# Side-chain changes in a nanobody against a DUF6916 family protein

The target was a DUF6916 family protein from Pseudoalteromonas.

Target sequence: MDILKREEIDSLINENLILIDPEGTQVELKVVEVESTILNGDEWDSFHVILEGTEAFHVPQGTYKFAHEKLGEIDMFMSPNSQTEYEIVVSRKRDA

Starting nanobody, numbered sequentially like the target: EVQLVESGGGLVQAGGSLRLSCVASGITLSTYGLAWYRQPPGNERDWVATIKGSRIYYADSVKGRFTVSRDNAKNTLYLQMNSLEPEDTATYYCWDKLYQIWGQGTLVTVSS

A model of the two together, with the target as the first chain:
Amino acid sequence: MDILKREEIDSLINENLILIDPEGTQVELKVVEVESTILNGDEWDSFHVILEGTEAFHVPQGTYKFAHEKLGEIDMFMSPNSQTEYEIVVSRKRDA
Amino acid sequence: EVQLVESGGGLVQAGGSLRLSCVASGITLSTYGLAWYRQPPGNERDWVATIKGSRIYYADSVKGRFTVSRDNAKNTLYLQMNSLEPEDTATYYCWDKLYQIWGQGTLVTVSS
Repeated sequence: MDILKREEIDSLINENLILIDPEGTQVELKVVEVESTILNGDEWDSFHVILEGTEAFHVPQGTYKFAHEKLGEIDMFMSPNSQTEYEIVVSRKRDA
Repeated sequence: EVQLVESGGGLVQAGGSLRLSCVASGITLSTYGLAWYRQPPGNERDWVATIKGSRIYYADSVKGRFTVSRDNAKNTLYLQMNSLEPEDTATYYCWDKLYQIWGQGTLVTVSS
């Protein structure tokens, strides 16, 4: 399983990712923010990605496949913040 | 170790009120973002409410009836539930968005 790198997603701000659920349903989510979390520091590399959907659908919390030409396909855990806003938090321990 | 412990659930008649608590130990509750979810018996876990920064969001099904608040001195997140209906019956979980953890949950049963 590939881990999303911040540099890859930073270049995609204002672009759409395709979310694919286990049943094959696809929705588009726009990348609207990429920022370090307060966990980011000497021990952890940690950032969040904020995604915006529409009122036409709501995606429950879960792991989904995300697709984009520059990323390929990557599985990520996503949680809703509201009816239309979603969040992915990526945290990994830095190499010693 | 980081733990979240939900409490305050119980049996209540429709129209009643309950206040749920979520107490964190091992860390200060994240100022980054916190949420409440619920899982009705035999169903998927549904989003209920989010507090993130200065923003508070509610699912349409609870808007106007439920209120999220936090008490930083007590390291506690609250969910005040008013005008409860049988459809609110579920196990309620708090979620820390930064650490991506939730607790064991607290059961709320609303009788008609």

All structures and binding effects described here were inferred by computation, and none was measured.

1. The first candidate combined K52D in CDR2 with K97F in CDR3. In the parent, the starting nanobody, Lys52 formed a salt bridge with target Glu87, while Lys97 hydrogen-bonded to target Asn81 and the Pro80 backbone. The pair was predicted to be very harmful. No reliable binding pose emerged; losing either lysine's polar contacts could have been responsible.

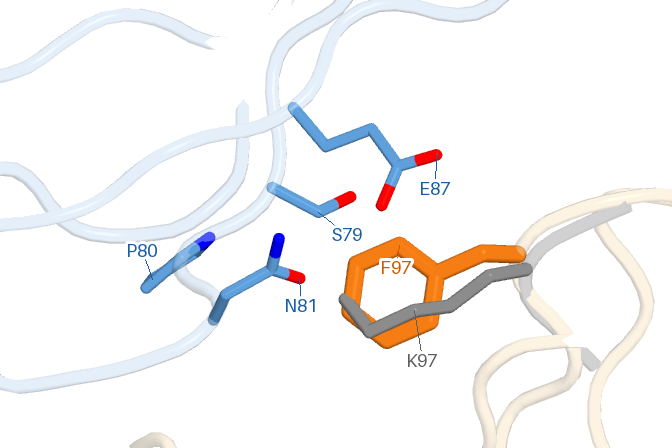
K97F near target Ser79, Pro80, Asn81 and Glu87, with the old side chain gray, the new one orange and target residues blue. The close-ups each come from a single predicted structure, whose polar contacts are dashed; the text counts only contacts that most of the models share.

2. K52Q alone replaced the lysine paired with target Glu87 by a neutral amide. It came out far behind in the prediction, and its placement was uncertain. Glutamine can donate hydrogen bonds, so the missing property was probably lysine's charge or reach.

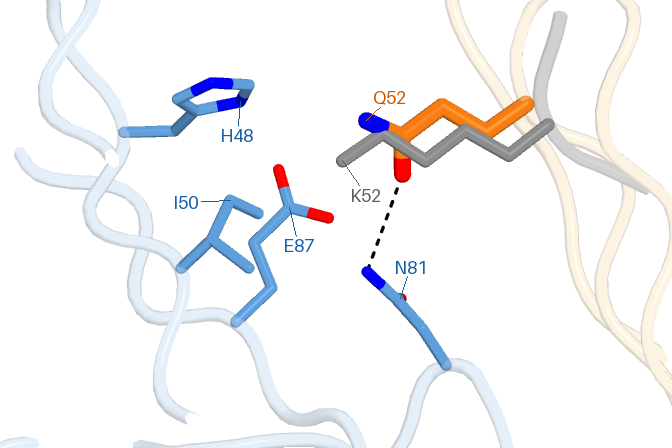
K52Q beside target His48, Ile50, Asn81 and Glu87.

3. K52S put a small hydroxyl side chain in place of the same salt-bridging lysine. This was predicted to diminish binding sharply. The complex was poorly defined, plausibly because serine could neither reach target Glu87 nor balance its charge.

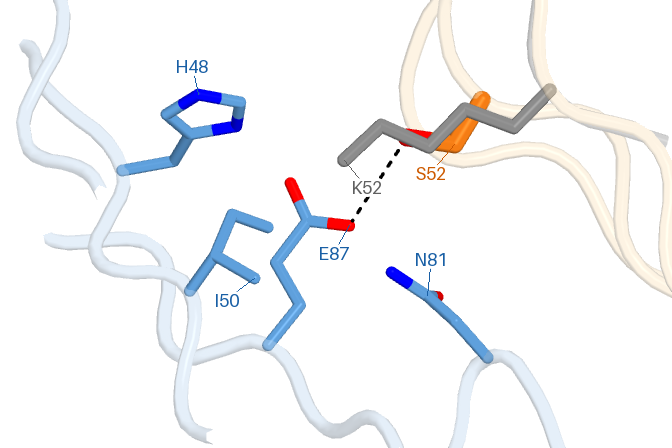
K52S beside target His48, Ile50, Asn81 and Glu87.

4. K52S was next paired with Q100E in CDR3, where binder Gln100 only grazed target Phe77 and Val89. The candidate fell far behind the parent in the prediction, with no dependable pose. K52S had done as much alone, leaving the effect of Q100E unknown.

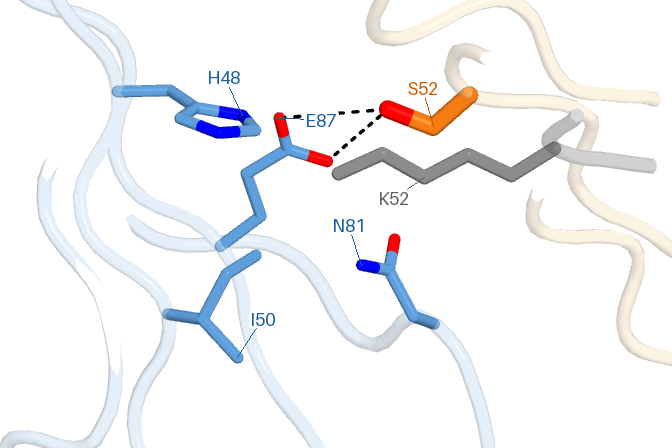
K52S with target His48, Ile50, Asn81 and Glu87.

5. Y32R changed a CDR1 tyrosine that lay against target Thr37, His48, Glu87 and Val89 and hydrogen-bonded to His48 and Glu87. It was predicted to be highly harmful. The nanobody could not be placed reliably, suggesting that a flexible cation was no substitute for the phenol ring, even near an acidic residue.

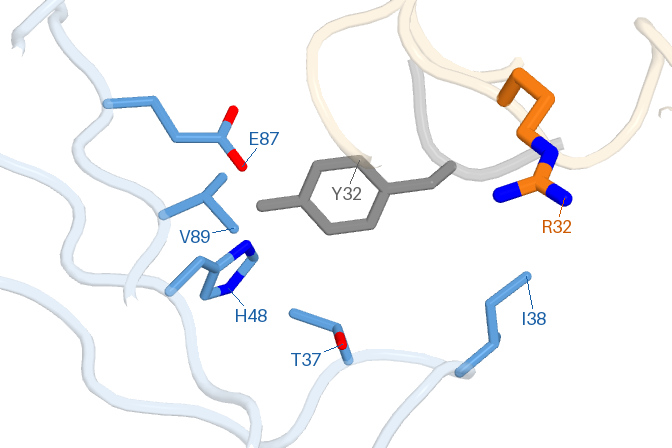
Y32R among target Thr37, Ile38, His48, Glu87 and Val89.

6. Y32T kept a hydroxyl but removed the ring that met that same target patch. It came out behind in the prediction. Binder Thr32 made no lasting contact, probably being too short. New packing of binder Lys97 against target Asn81, and of binder Leu98 against target Leu39, did not make up the loss.

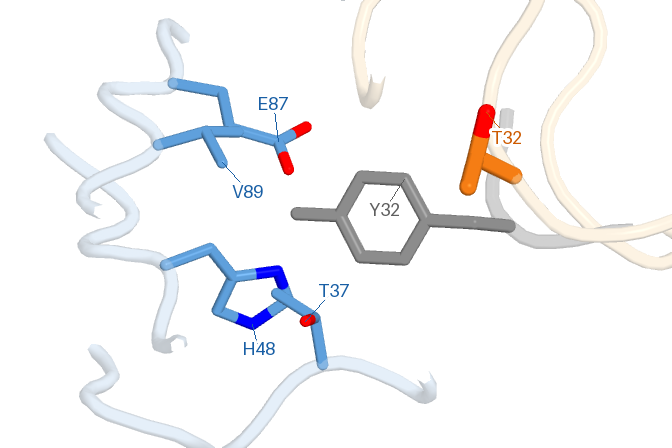
Y32T with target Thr37, His48, Glu87 and Val89.

7. K52Q was combined with W95Y, altering both the partner of target Glu87 and a CDR3 tryptophan that rested on target Phe77. Together they were predicted to diminish binding greatly. No trustworthy pose was found, as with K52Q alone, so the smaller aromatic ring could not be judged.

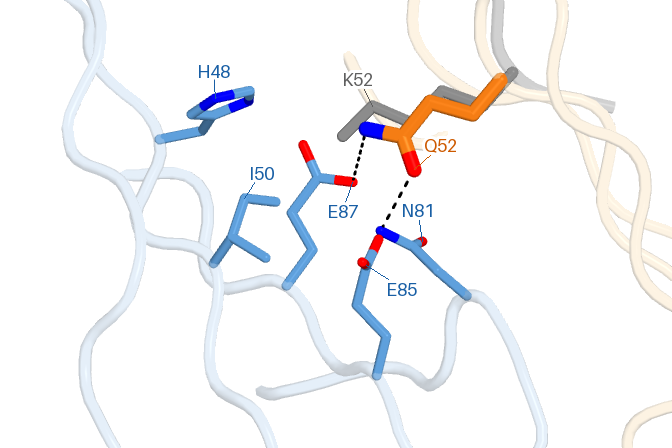
K52Q near target His48, Ile50, Asn81, Glu85 and Glu87.

8. K52D reversed the charge facing target Glu87, while Q100W enlarged the residue that brushed target Phe77 and Val89. The prediction put this candidate far behind, without a settled pose. Repulsion between carboxylates may have compounded the loss of the salt bridge, and the tryptophan brought no evident rescue.

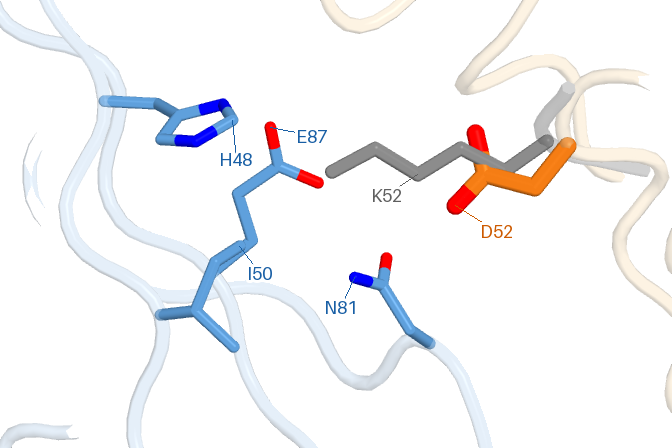
K52D laid onto the parent's pose, with target His48, Ile50, Asn81 and Glu87.

9. Y32I replaced the tyrosine bonded to target His48 and Glu87, and T50S trimmed a CDR2 threonine that touched target Asn81 and hydrogen-bonded to its backbone. The combination was predicted to be very harmful and gave no reliable complex. Loss of the tyrosine was a likely cause, although T50S could have contributed.

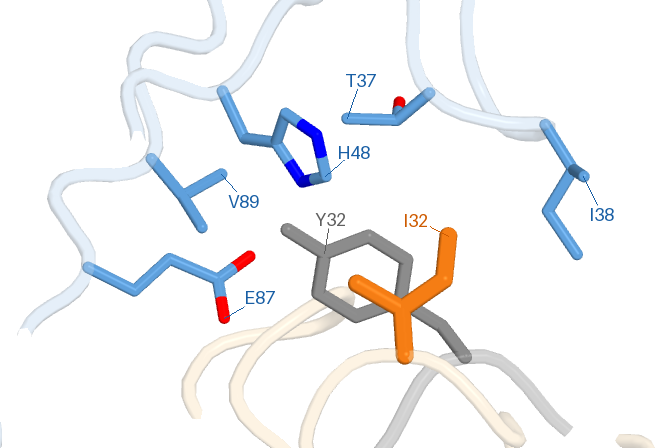
Y32I among target Thr37, Ile38, His48, Glu87 and Val89.

10. Y57D exchanged a CDR2 tyrosine lying against target Asn81 and Ser82 for a small acid. It was predicted to be harmless but no improvement, and the parent was retained. Binder Asp57 still touched Ser82, while binder Tyr37 and Leu98 gained contacts with target Pro80 and Leu39, respectively. This ring therefore seemed dispensable.

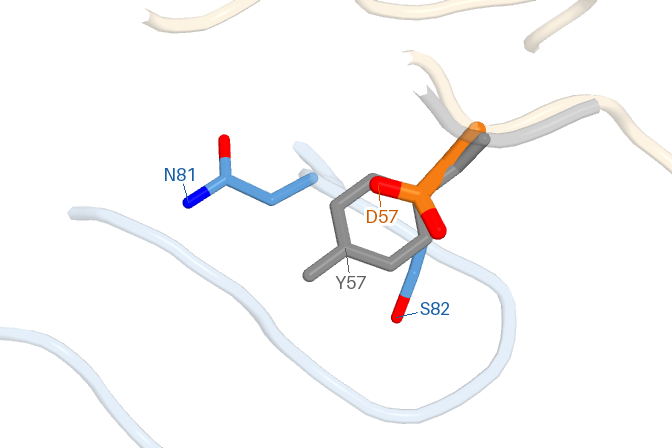
Y57D beside target Asn81 and Ser82.

11. W95F and K97R were conservative changes to the tryptophan on target Phe77 and the lysine bonded to target Pro80 and Asn81. They came out far behind in the prediction, leaving no credible pose to explain why. Arginine's bulkier head may have fitted poorly, but neither change was tested alone.

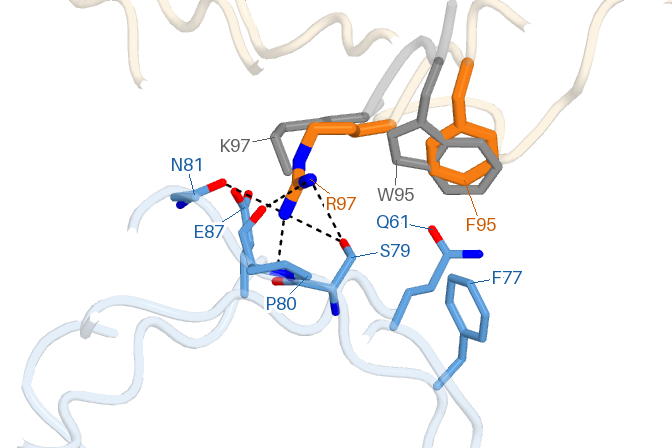
K97R and W95F with target Gln61, Phe77, Ser79, Pro80, Asn81 and Glu87.

12. T50V swapped a hydroxyl for a methyl group on the threonine that hydrogen-bonded to the backbone of target Asn81. The change was predicted to be helpful, and this candidate became the parent. Binder Val50 lost that bond but stayed against Asn81. In the framework, Tyr37 gained packing and a hydrogen bond to the backbone of target Pro80, and binder Glu44 met target Pro60. Meanwhile binder Lys97 lost its bond to Pro80, and binder Tyr32 its contact with target Val89. Valine's similar shape may have preserved the fit while letting the interface resettle.

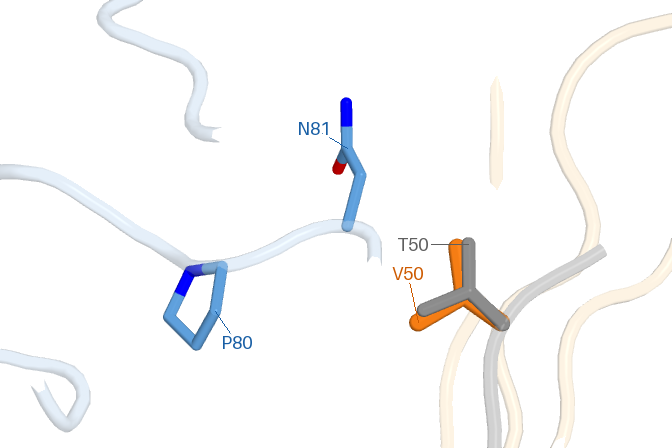
T50V beside target Pro80 and Asn81.

13. On the Val50 parent, K52D altered the partner of target Glu87, and L98V shortened a CDR3 leucine lying along target Thr37, Ile38 and Leu39. The pair was predicted to diminish binding severely. The pose was again uncertain, and the charge reversal probably sufficed to explain the result.

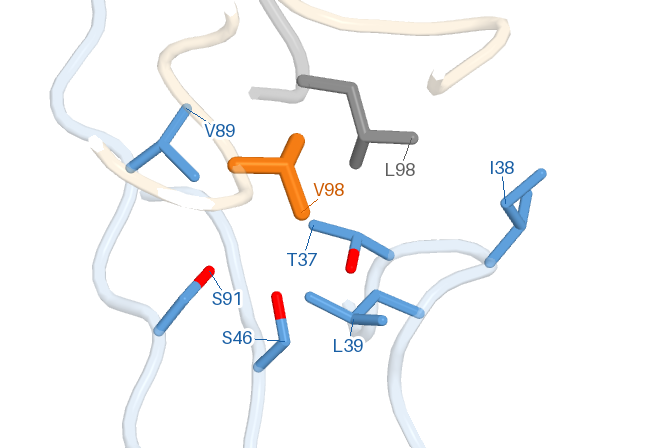
L98V near target Thr37, Ile38, Leu39, Ser46, Val89 and Ser91.

14. Y57N and W95T removed two binder aromatics: Tyr57, now only skimming target Asn81 and Ser82, and Trp95, which rested on target Phe77. The candidate came out ahead in the prediction, and both changes were carried forward. Binder Asn57 hydrogen-bonded to the Asn81 backbone and lay against Ser82, whereas Thr95 had no persistent partner. Binder Arg55 gained a salt bridge with target Glu85, and binder Tyr32 and Tyr37 picked up target Val89 and Ser79, respectively, although binder Arg45 lost a hydrogen bond to target Gln61. The new polar contacts may have outweighed the losses, but the credit could not be divided between the changes.

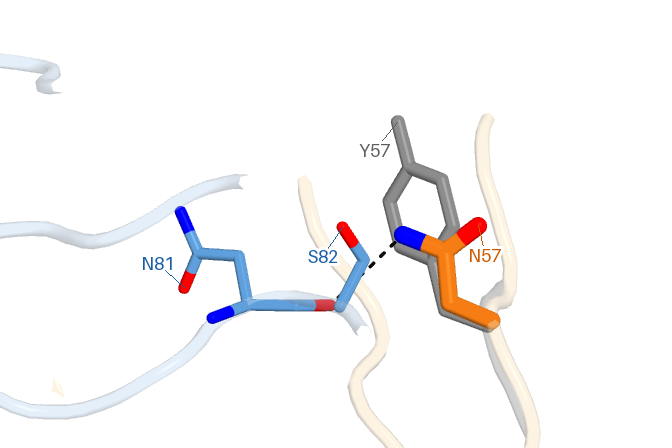
Y57N beside target Asn81 and Ser82.

15. V50T restored threonine against target Asn81 in the new parent, while K52S removed the lysine paired with target Glu87. This was predicted to be very harmful. No dependable pose remained, consistent with the earlier K52S results, and the reversion may have added to the cost.

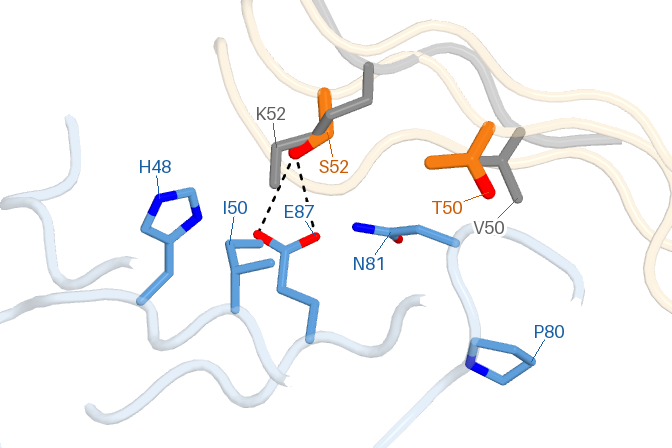
K52S and V50T with target His48, Ile50, Pro80, Asn81 and Glu87.

16. K52S and Q100E were tried on this parent, in which Lys52 still paired with target Glu87 and binder Gln100 now touched target Val89 and bonded to its backbone. The candidate came out far behind in the prediction. Binder Ser52 merely grazed target Glu85, binder Glu100 scarcely reached Val89, and binder Tyr32 lost Val89. The earlier gains apparently could not offset the loss of both polar links.

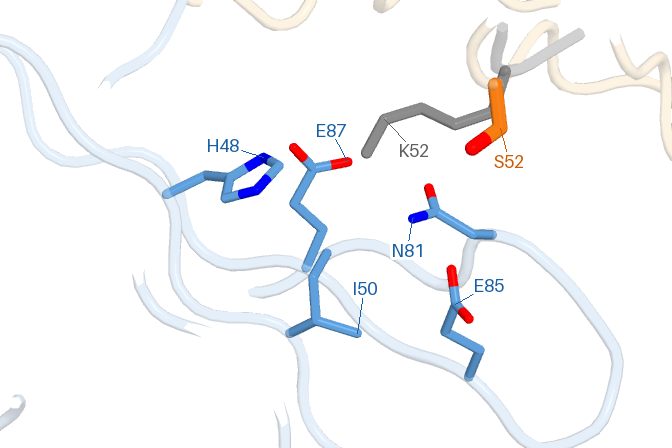
K52S near target His48, Ile50, Asn81, Glu85 and Glu87.

17. Y32L replaced the tyrosine bonded to target His48 and Glu87, and R55H the CDR2 arginine paired with target Glu85. They were predicted to diminish binding. Binder Leu32 touched only target Ile38, and binder His55 held no stable contact. Binder Lys52 switched from Glu87 to Glu85, while binder Lys97 lost a hydrogen bond to target Ser79. Either change may have unsettled the polar network.

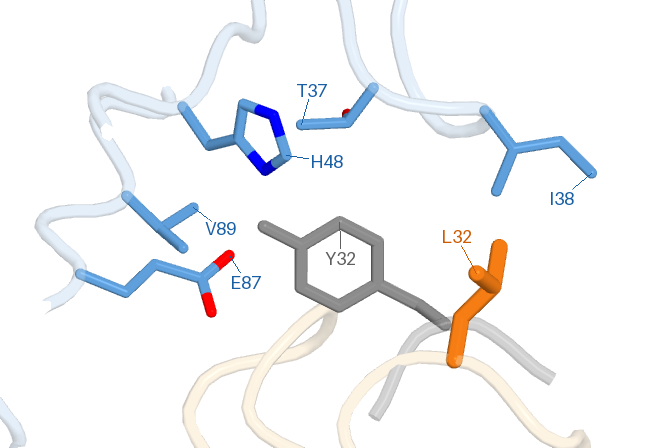
Y32L among target Thr37, Ile38, His48, Glu87 and Val89.

18. K52H placed an imidazole opposite target Glu87, and L98I moved the branch point of the leucine lying along target Thr37, Ile38 and Leu39. The pair was predicted to be strongly harmful. Binder His52 only brushed target Asn81 and Glu85, binder Ile98 kept just Thr37, and binder Tyr32 lost target Thr37 and His48. Histidine, shorter and mostly neutral, probably could not replace lysine, though isoleucine may also have fitted less well.

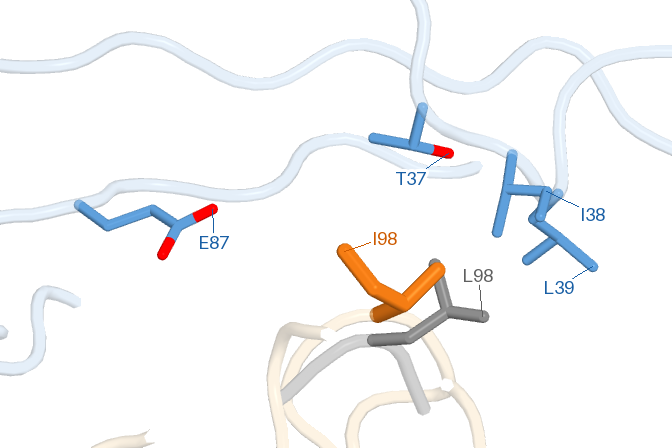
L98I with target Thr37, Ile38, Leu39 and Glu87.

The best design overall was candidate 14, which carried T50V, Y57N and W95T. It came out far ahead of the starting nanobody in the prediction, with a confidently modelled interface.

Final sequence: EVQLVESGGGLVQAGGSLRLSCVASGITLSTYGLAWYRQPPGNERDWVAVIKGSRINYADSVKGRFTVSRDNAKNTLYLQMNSLEPEDTATYYCTDKLYQIWGQGTLVTVSS

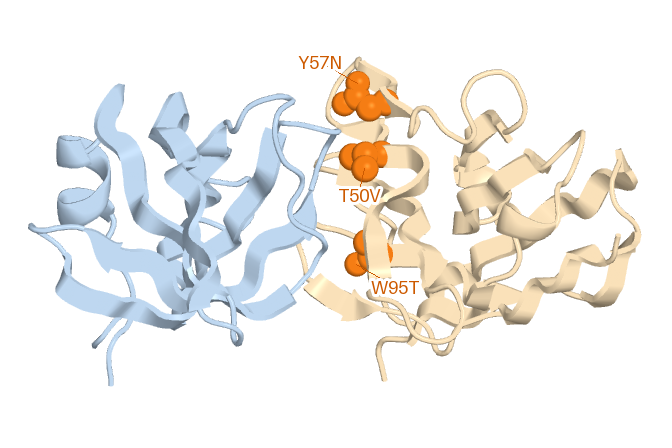
The final complex, with the target pale blue, the binder pale orange and the side chains that differ from the start as orange spheres.

The predictions favored positive charge opposite the target's acidic strand, with binder Lys52 and Lys97 paired to Glu87 and binder Arg55 to Glu85. They also favored tyrosine at binder position 32, offering a ring for packing and hydrogen bonds to target His48 and Glu87. The evidence was firmest for Lys52 and Tyr32, since Arg55, Lys97 and Leu98 were changed only alongside other residues.

Against the target loop around Asn81, the preferred design had a compact nonpolar valine at position 50 and a small amide at 57, and it needed no aromatic ring at 95. Binder Leu98 covered target Thr37 to Leu39. The framework aromatics Tyr37, Trp47 and Trp102, never varied, supplied packing around target Gln61, Phe77 and Pro80. Above all, the predictions disfavored neutral or acidic replacements for binder Lys52 and the loss of the phenol ring of binder Tyr32.